Target, a DUF4760 domain-containing protein from Paracoccaceae: MSDLFSRLGSPEWQWIWAALQTFTLIGGFYFVIRQIRLAQVQNSISHLNFFREIWISPAILRARRSFNAAPVVADGEIRAHEDVMCLFFNDIGIAIRTGQVDKVHVVRFFGFFVEGYWLLMSEQIQRCRDRASDPSIYGSFERLYEIVIQENERYGLGTLTASRLGMFVKEEAALANFYLDAPA

Starting nanobody: QVQLVESGGGLVQAGGSLRLSCAASGFSVSTADSRWYRQAPGKEREWVAAIYSDGGETYYADSVKGRFTISRDNAKNTVYLQMNSLKPEDTAVYYCNVSLKVTDYVYEHYWGQGTQVTVSA

A model of the two together, with the target as the first chain:
């Protein structure tokens, strides 16, 4: 024991201490990088869950239902329920652009609805942009729609057709009524 | 079949005028919203002007207000863009676009091939 202690500070042991220190530093950097990546994944999941909670909130459910009772009229005057829905998807589009949520997860959970509401609103939005001389209105919602269409084509998935939009509106109203009427 | 053919592009000196035409077939321009867009090299496509089927209302981008006029001739089934006081910044490929209602819920957009407009200093 005493002979071992006298050798721990000797020159022949310095390379062993240097190697241990190097290994510890590499392990420490790996741990820090892993923690940063885990935090980024958790942050993305939290943002996705936030949007999913809003999606079934009473305010959003009432807006989803209102598309059946008050069909979109392409006059360029955005109604309150239309604005609520367009802003919801616009915020998701911003969250993708800023790296706050993963686009693959958004397409998986919201892709069908993004398609439906964009097709319902696209001409209304275009007339609104024309009247305001502002082509950027709901621009991140449009970008989100492009991402959804691109991902669907990449995987050979079908897209929501014009013939299905009437049914889509009715299905959305029925689903919204189910959630709004469900016992607490 | 819906087709749009642009014409009237070319080279013109700054301050000059040019009239673009968009000849439509397969539908009546009186039933469609018609728009002009332009795309300069290396830039995104930019909306320029619109004329609506209902009432013939017209709208313009701020960059072209007072210089450009959109119009349509229903008898010739043609949409026009009269461009006056042209600037080098107006140099782009100009595209005609129409929006047609195909169901109670859906509009489809159709595009022409584009016509080049070049404004020299």
């Amino acid at each position: 024991m005493s002979d071992l202690f006298s050798r721990l500070g000797s020159p022949e042991w310095q390379w062993i201490w240097a190697a241990l220190q190097t290994f510890t530093l590499i392990g420490g950097f790996y741990f820090v990088i892993r923690q940063i990546r885990l935090a980024q994944v958790q942050n993305s999941i939290s943002h996705l869950n936030f949007f999913r909670e809003i999606w079934i909130s009473p305010a959003i459910l009432r807006a989803r239902r209102s598309f059946n009772a008050a069909p979109v009229v392409a006059d360029g005057e955005i109604r309150a329920h239309e604005d609520v829905m367009c802003l919801f998807f616009n915020d998701i589009g911003i969250a993708i652009r800023t790296g706050q949520v993963d686009k693959v997860h958004v397409v998986r959970f919201f892709g069908f609805f993004v398609e439906g509401y964009w097709l319902l609103m696209s001409e209304q939005i275009q007339r609104c942009r024309d009247r305001a001389s502002d082509p950027s209105i709901y621009g991140s919602f449009e970008r989100l729609y492009e991402i959804v269409i691109q991902e669907n084509e990449r995987y050979g998935l079908g897209t929501l057709t014009a013939s299905r939009l009437g049914m889509f509106v009715k299905e959305e109203a029925a689903l919204a009524n189910f959630y709004l009427d469900a016992p607490a | 079949q819906v087709q749009l053919v642009e014409s009237g592009g070319g080279l013109v000196q700054a301050g000059g005028s040019l009239r673009l035409s968009c000849a439509a077939s397969g539908f009546s321009v009186s039933t469609a919203d018609s728009r002009w867009y332009r795309q300069a090299p290396g830039k995104e496509r930019e909306w320029v002007a619109a004329i609506y089927s209902d009432g013939g209302e017209t709208y313009y981008a701020d960059s072209v207000k007072g210089r450009f006029t959109i119009s349509r001739d229903n008898a010739k089934n043609t949409v026009y863009l009269q461009m006056n006081s042209l600037k080098p910044e107006d140099t782009a490929v100009y595209y005609c676009n129409v929006s047609l209602k195909v169901t109670d819920y859906v509009y489809e957009h159709y595009w022409g091939q584009g016509t080049q407009v070049t404004v020299s200093a």

The site was largely helical. Target residues E123, R127, D130 and R131 formed a charged stretch, while L120, A162, L165 and G166 offered a nonpolar patch to the binder's CDR3 loop. Numbering is sequential along each chain and follows no antibody scheme. All structures and binding effects were model predictions, and experiments might show otherwise.

## Candidate 1: Y52Q

Binder Y52, in CDR2, lay against target R127 and D130, hydrogen bonding to D130 and the R127 backbone. With glutamine there, the variant was predicted to bind far worse. It could not be placed reliably, suggesting that a flexible amide was no substitute for the ring and its hydroxyl.

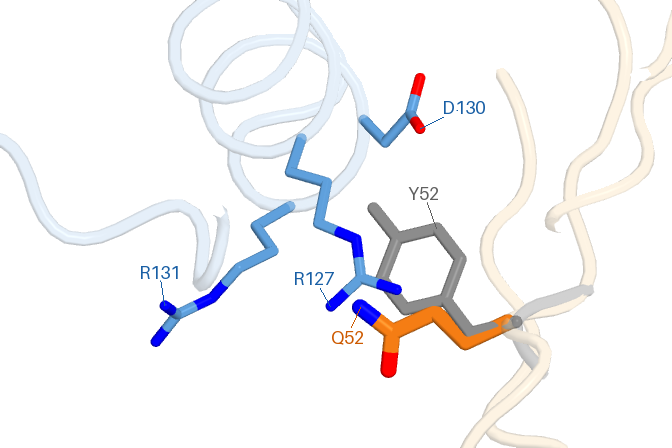
Y52Q overlaid on the earlier pose, with the old side chain gray, the new one orange, and target R127, D130 and R131 blue. In every panel, a dashed line is a polar contact in that particular model; only those that persist from model to model count as bonds in the text.

## Candidate 2: D33E/Y52F/Y107N

Y52 lost its hydroxyl, alongside swaps at D33 in CDR1, which paired with target R127, and Y107 in CDR3, which touched target A74 and E123. The computed result was a large loss relative to the working design. No dependable pose emerged, and the three effects could not be separated.

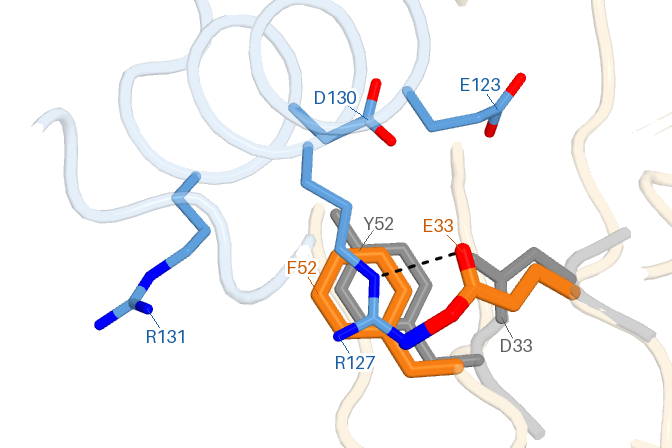
Y52F and D33E beside target E123, R127, D130 and R131.

## Candidate 3: D33N/V106F/E108L

D33 was neutralized while two CDR3 residues changed: V106, which rested on target A162 and L165, and E108, which had no lasting partner. The prediction was sharply reduced binding. Without a trustworthy pose, the cause remained open.

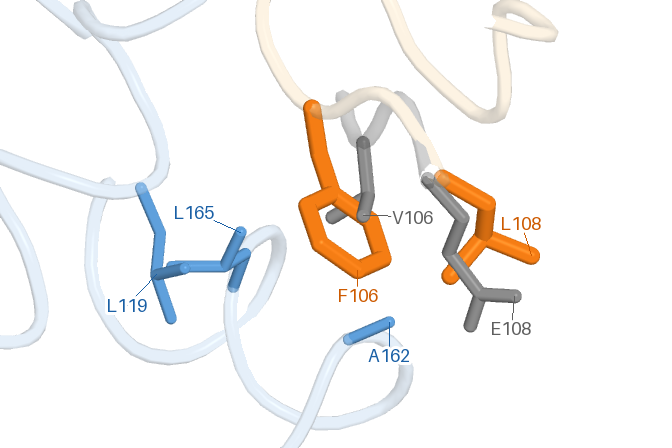
V106F and E108L overlaid on the earlier pose, near target L119, A162 and L165.

## Candidate 4: R35L

R35, in CDR1, formed salt bridges with target E123 and D130 and leaned on Q126. Against the working design, R35L likely lost heavily on binding. The variant's placement was uncertain, plausibly because a short, nonpolar leucine could bridge neither carboxylate.

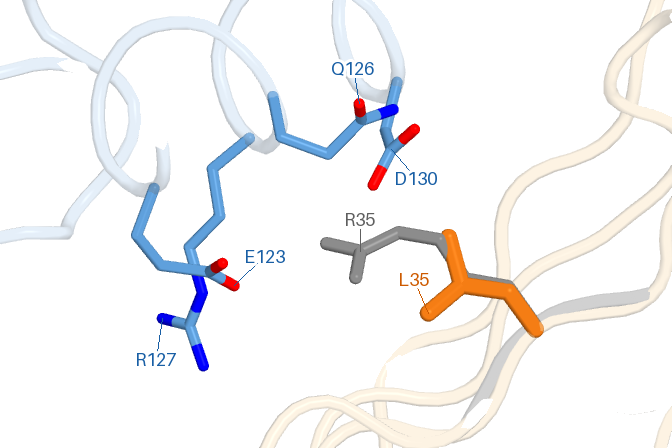
R35L overlaid on the earlier pose, with target E123, Q126, R127 and D130.

## Candidate 5: A50P/Y52F/Y59W

All three original CDR2 residues touched target D130, and Y59 also met R131. The modelled interface was much weaker, with no convincing pose. Proline may have strained the backbone, but the missing hydroxyl or bulkier tryptophan could equally have mattered.

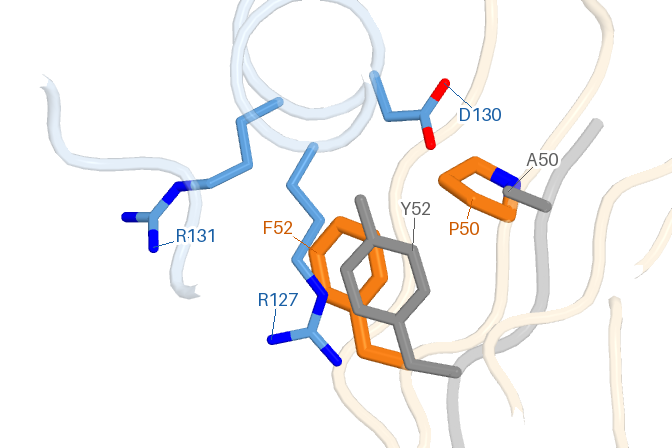
Y52F and A50P beside target R127, D130 and R131.

## Candidate 6: D33N/Y52R/T103E

These swaps altered two partners of target R127, along with T103 in CDR3, which grazed target A162. Predicted binding fell far below that of the working design. No pose was secure, although an arginine at binder position 52 might have been repelled by target R127.

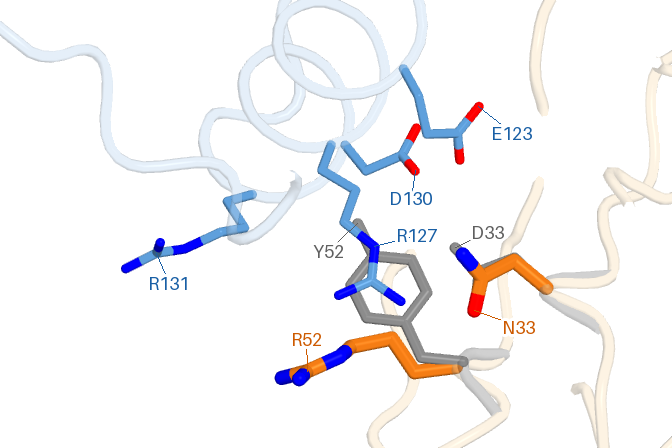
Y52R and D33N overlaid on the earlier pose, near target E123, R127, D130 and R131.

## Candidate 7: D33Q/Y59Q/Y105T

Besides D33, two tyrosines were replaced: Y59, on target D130 and R131, and Y105 in CDR3, on target L120, L165 and G166. The calculation indicated greatly reduced binding and left the orientation unresolved. Losing aromatic packing on both parts of the site was a plausible cause.

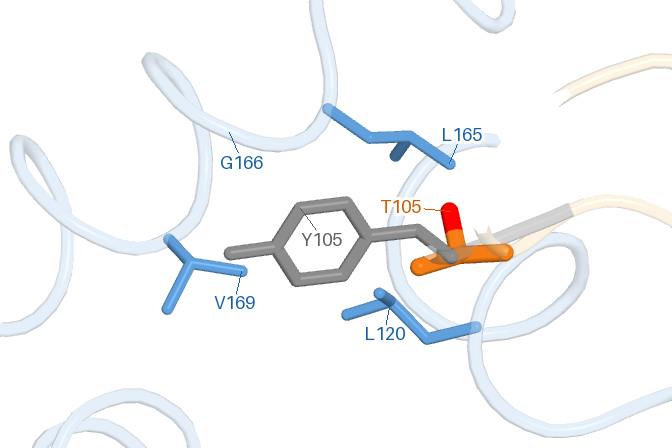
Y105T beside target L120, L165, G166 and V169.

## Candidate 8: D33N

Binder D33 formed a salt bridge with target R127 but also sat near the negative E123. Against the working design, D33N alone likely won on binding, and it was carried forward.

N33 hydrogen bonded to target E123, apparently turning repulsion into attraction. Target R127 gained a salt bridge with binder E57, while its backbone lost the bond to Y52. The losses in candidates 3 and 6 therefore probably arose from their other swaps.

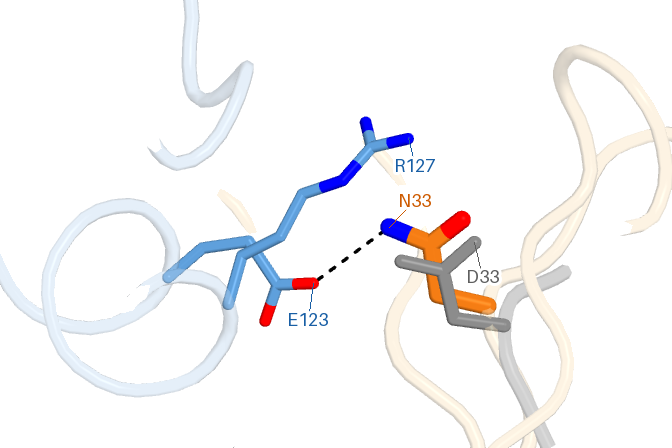
D33N with target E123 and R127.

## Candidate 9: T103N/V106Y/Y107K

In CDR3, T103 skimmed target A162, V106 met A162 and L165, and Y107 lay on A74 and E123. The variant was predicted to bind better and became the working design.

N103 hydrogen bonded to the target's A162 backbone, and Y106 extended its packing to target L119. K107 kept contact with target E123 but not A74. Fuller coverage of the nonpolar patch may explain the gain, though no swap was isolated.

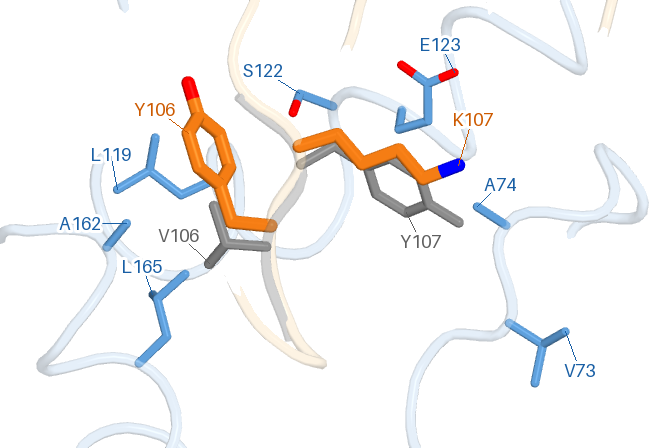
V106Y and Y107K with target A74, L119, E123, A162 and L165.

## Candidate 10: Y52W/D54E/K107Y

Y52 lay on target R127 and D130, its CDR2 neighbor D54 paired with R127, and K107 touched target E123. The computed outcome was a large loss. The binder shifted, W52 met target R131, and neither E54 nor Y107 held a stable contact. Binder E57 also lost its salt bridge. Tryptophan may have been too bulky for the tyrosine's place.

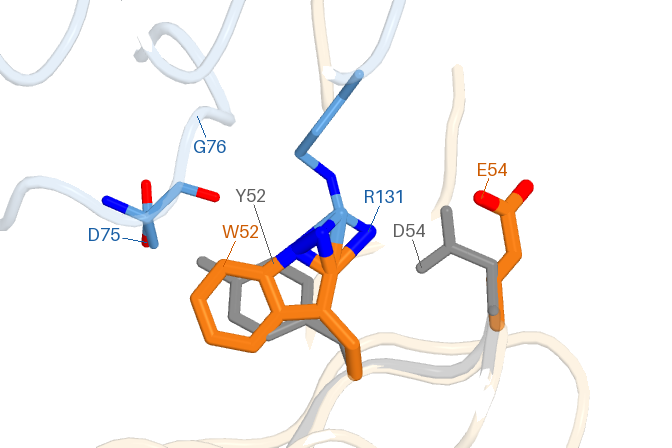
Y52W and D54E with target D75, G76 and R131, the old binder overlaid on the new pose.

## Candidate 11: D54E/K107Y/H109K

The same swaps at D54 and K107 were now joined by one at H109, a CDR3 residue hydrogen bonded to target E123. The prediction was enhanced binding, and all three were retained.

K109 formed a salt bridge with target E123, Y107 again covered A74 and E123, and E54 only brushed R127. The new charge pair and restored ring may have outweighed the lost D54 bridge. The comparison also cast suspicion on Y52W in candidate 10.

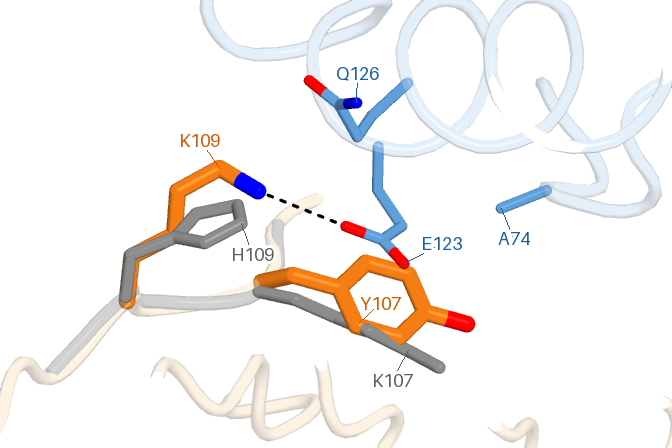
K107Y and H109K beside target A74, E123 and Q126.

## Candidate 12: E57K

E57, in CDR2, formed a salt bridge with target R127. Against the working design, this charge reversal likely came close to a tie, and it was not adopted. K57 found no steady partner, and framework W47 lost contact with target S133. The bridge apparently contributed little, as is common for solvent-exposed charge pairs.

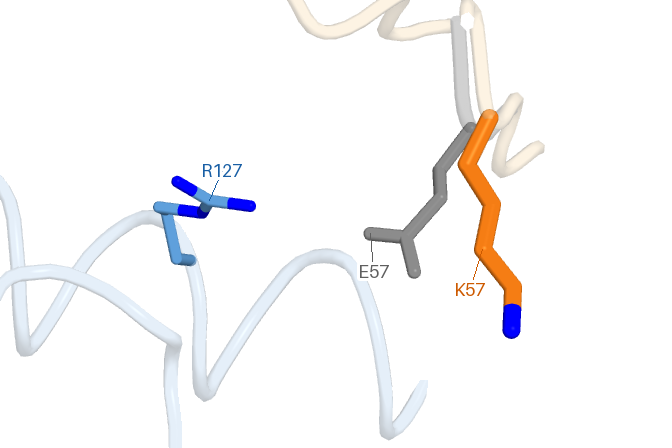
E57K beside target R127.

## Candidate 13: N33I/V102L/Y106P

N33 bonded to target E123, and Y106 covered target L119, A162 and L165, whereas V102 in CDR3 had no persistent contact. The variant was expected to bind far worse and had no reliable pose. Isoleucine cannot replace the amide's hydrogen bond, and proline removes the aromatic ring while constraining the loop, so either could have contributed.

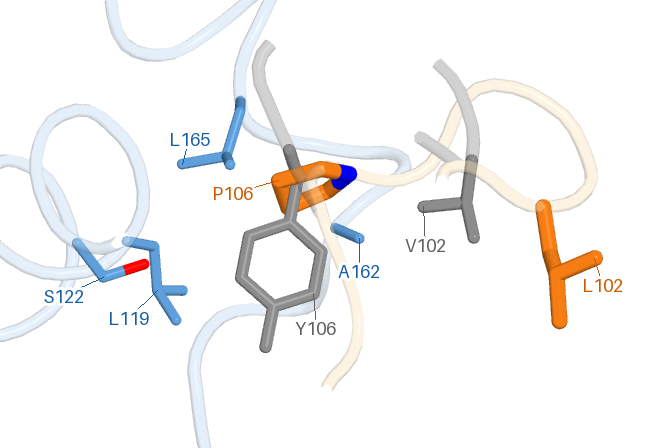
Y106P and V102L overlaid on the earlier pose, near target L119, S122, A162 and L165.

## Candidate 14: Y52H/Y59F/Y107N

Y52 and Y59 together covered target R127, D130 and R131, while Y107 met target A74 and E123. The modelled result was a loss relative to the working design.

H52 and F59 preserved their predecessors' contacts, but N107 no longer reached target A74, and binder E57 switched from target R127 to R131. Reduced packing at position 107 may have mattered, though the contacts gave no clear explanation.

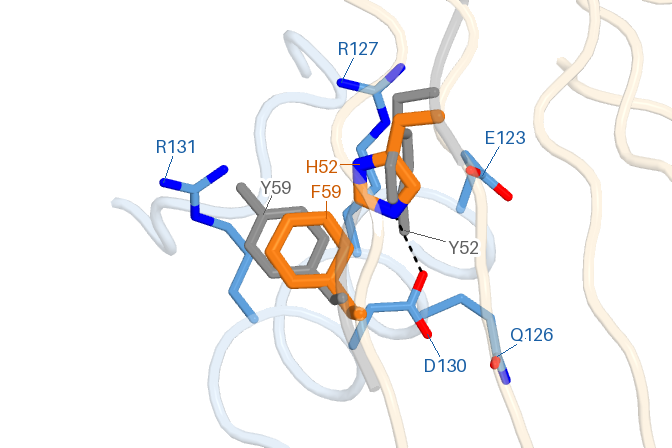
Y52H and Y59F with target R127, D130 and R131.

## Candidate 15: Y59R/N103H/K109R

Y59 rested on target D130 and R131, N103 bonded to the target's A162 backbone, and K109 paired with target E123. The swaps were predicted to reduce binding.

R109 kept the salt bridge and added a bond to the target's S122 backbone. However, R59 put positive charge beside target R131, H103 merely grazed target G166, and binder A50, Y60 and Y105 lost contacts. These costs probably outweighed the new interactions.

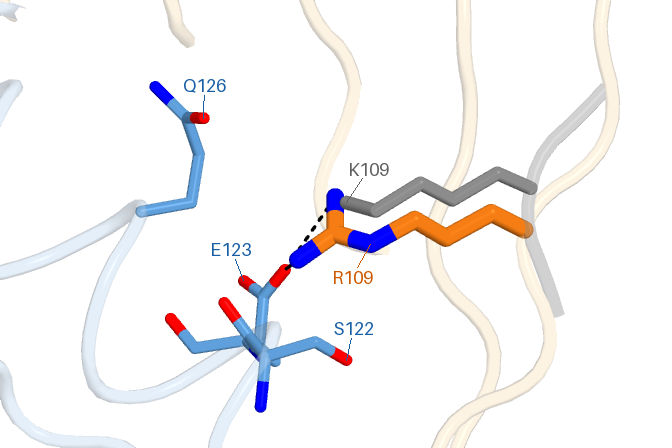
K109R beside target S122, E123 and Q126.

## Candidate 16: R35S/Y52I/V102T

R35 bridged target E123 and D130, Y52 engaged target R127 and D130, and V102 had no regular partner. Against the working design, the variant likely lost by a wide margin. It could not be positioned with confidence, echoing the single swaps at R35 and Y52.

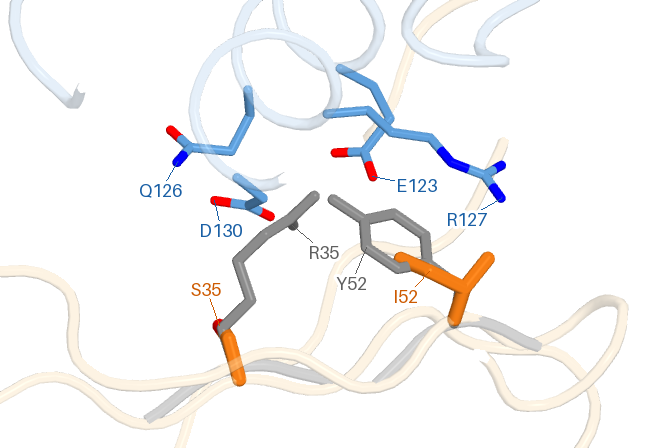
Y52I and R35S overlaid on the earlier pose, with target E123, Q126, R127 and D130.

## Candidate 17: N103E/Y105D/K109N

N103 bonded to target A162, Y105 spread over target L120, L165, G166 and V169, and K109 paired with target E123. The predicted interface was far weaker. E103 and N109 held no stable contacts, and D105 only brushed target P71 and V72. Carboxylates are costly to bury and probably suited the nonpolar patch poorly, compounding the lost salt bridge.

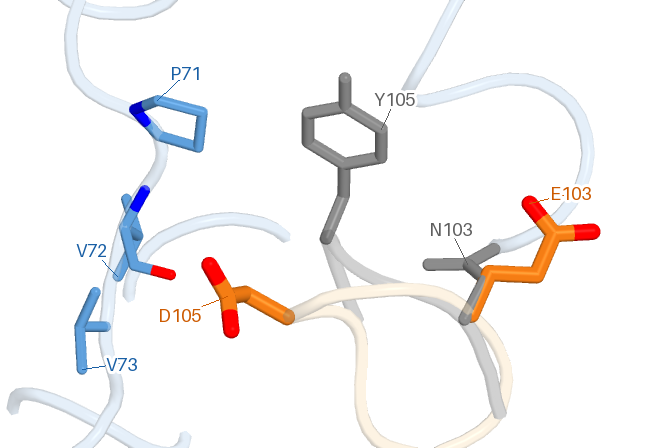
Y105D and N103E with target P71, V72 and V73, the old binder overlaid on the new pose.

## Candidate 18: Y52E/Y105G/K109N

These swaps replaced Y52 on target R127 and D130, Y105 on the nonpolar patch, and K109 opposite target E123. The computed result was a steep loss, with no credible pose. Removing two rings and a salt bridge presumably weakened both parts of the interface.

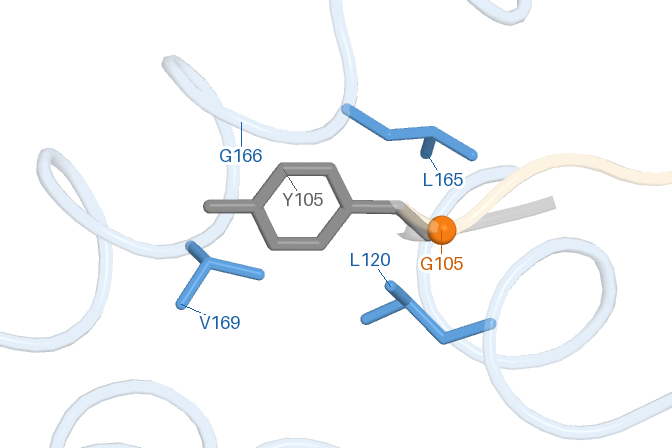
Y105G overlaid on the earlier pose, near target L120, L165, G166 and V169.

## What the predictions favored

Candidate 11 was the best design overall. It differed from the start by D33N/D54E/T103N/V106Y/H109K and was predicted to bind far better, with a confidently modelled interface.

Final sequence: QVQLVESGGGLVQAGGSLRLSCAASGFSVSTANSRWYRQAPGKEREWVAAIYSEGGETYYADSVKGRFTISRDNAKNTVYLQMNSLKPEDTAVYYCNVSLKVNDYYYEKYWGQGTQVTVSA

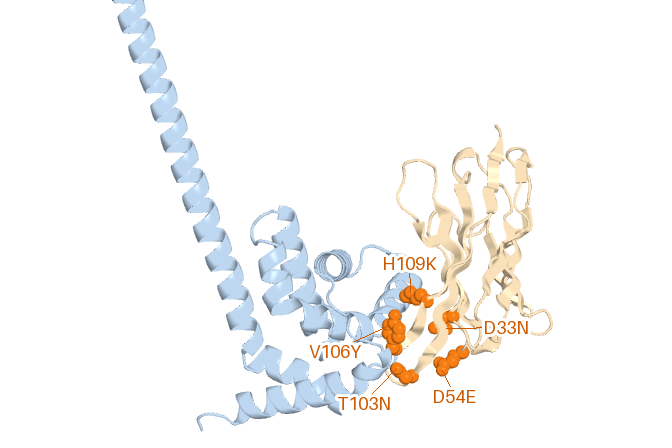
The final complex, with the target pale blue, the binder pale orange and side chains differing from the start as orange spheres.

Along the charged stretch, the predictions favored binder R35 bridging target E123 and D130, and Y52 lying against target R127 and D130. Single swaps supported both, as they did a neutral asparagine over aspartate at binder position 33. Lysine at 109 and tyrosines at 59 and 107 completed this surface, although their evidence came from combined swaps. The charge at 57 appeared to matter little.

On the nonpolar patch, the predictions favored tyrosines at binder positions 105 and 106, with N103 bonding to the target backbone, again on combined evidence. They disfavored designs that replaced R35 or Y52, stripped the rings from 105 or 106, or placed a like charge beside target E123 or R131.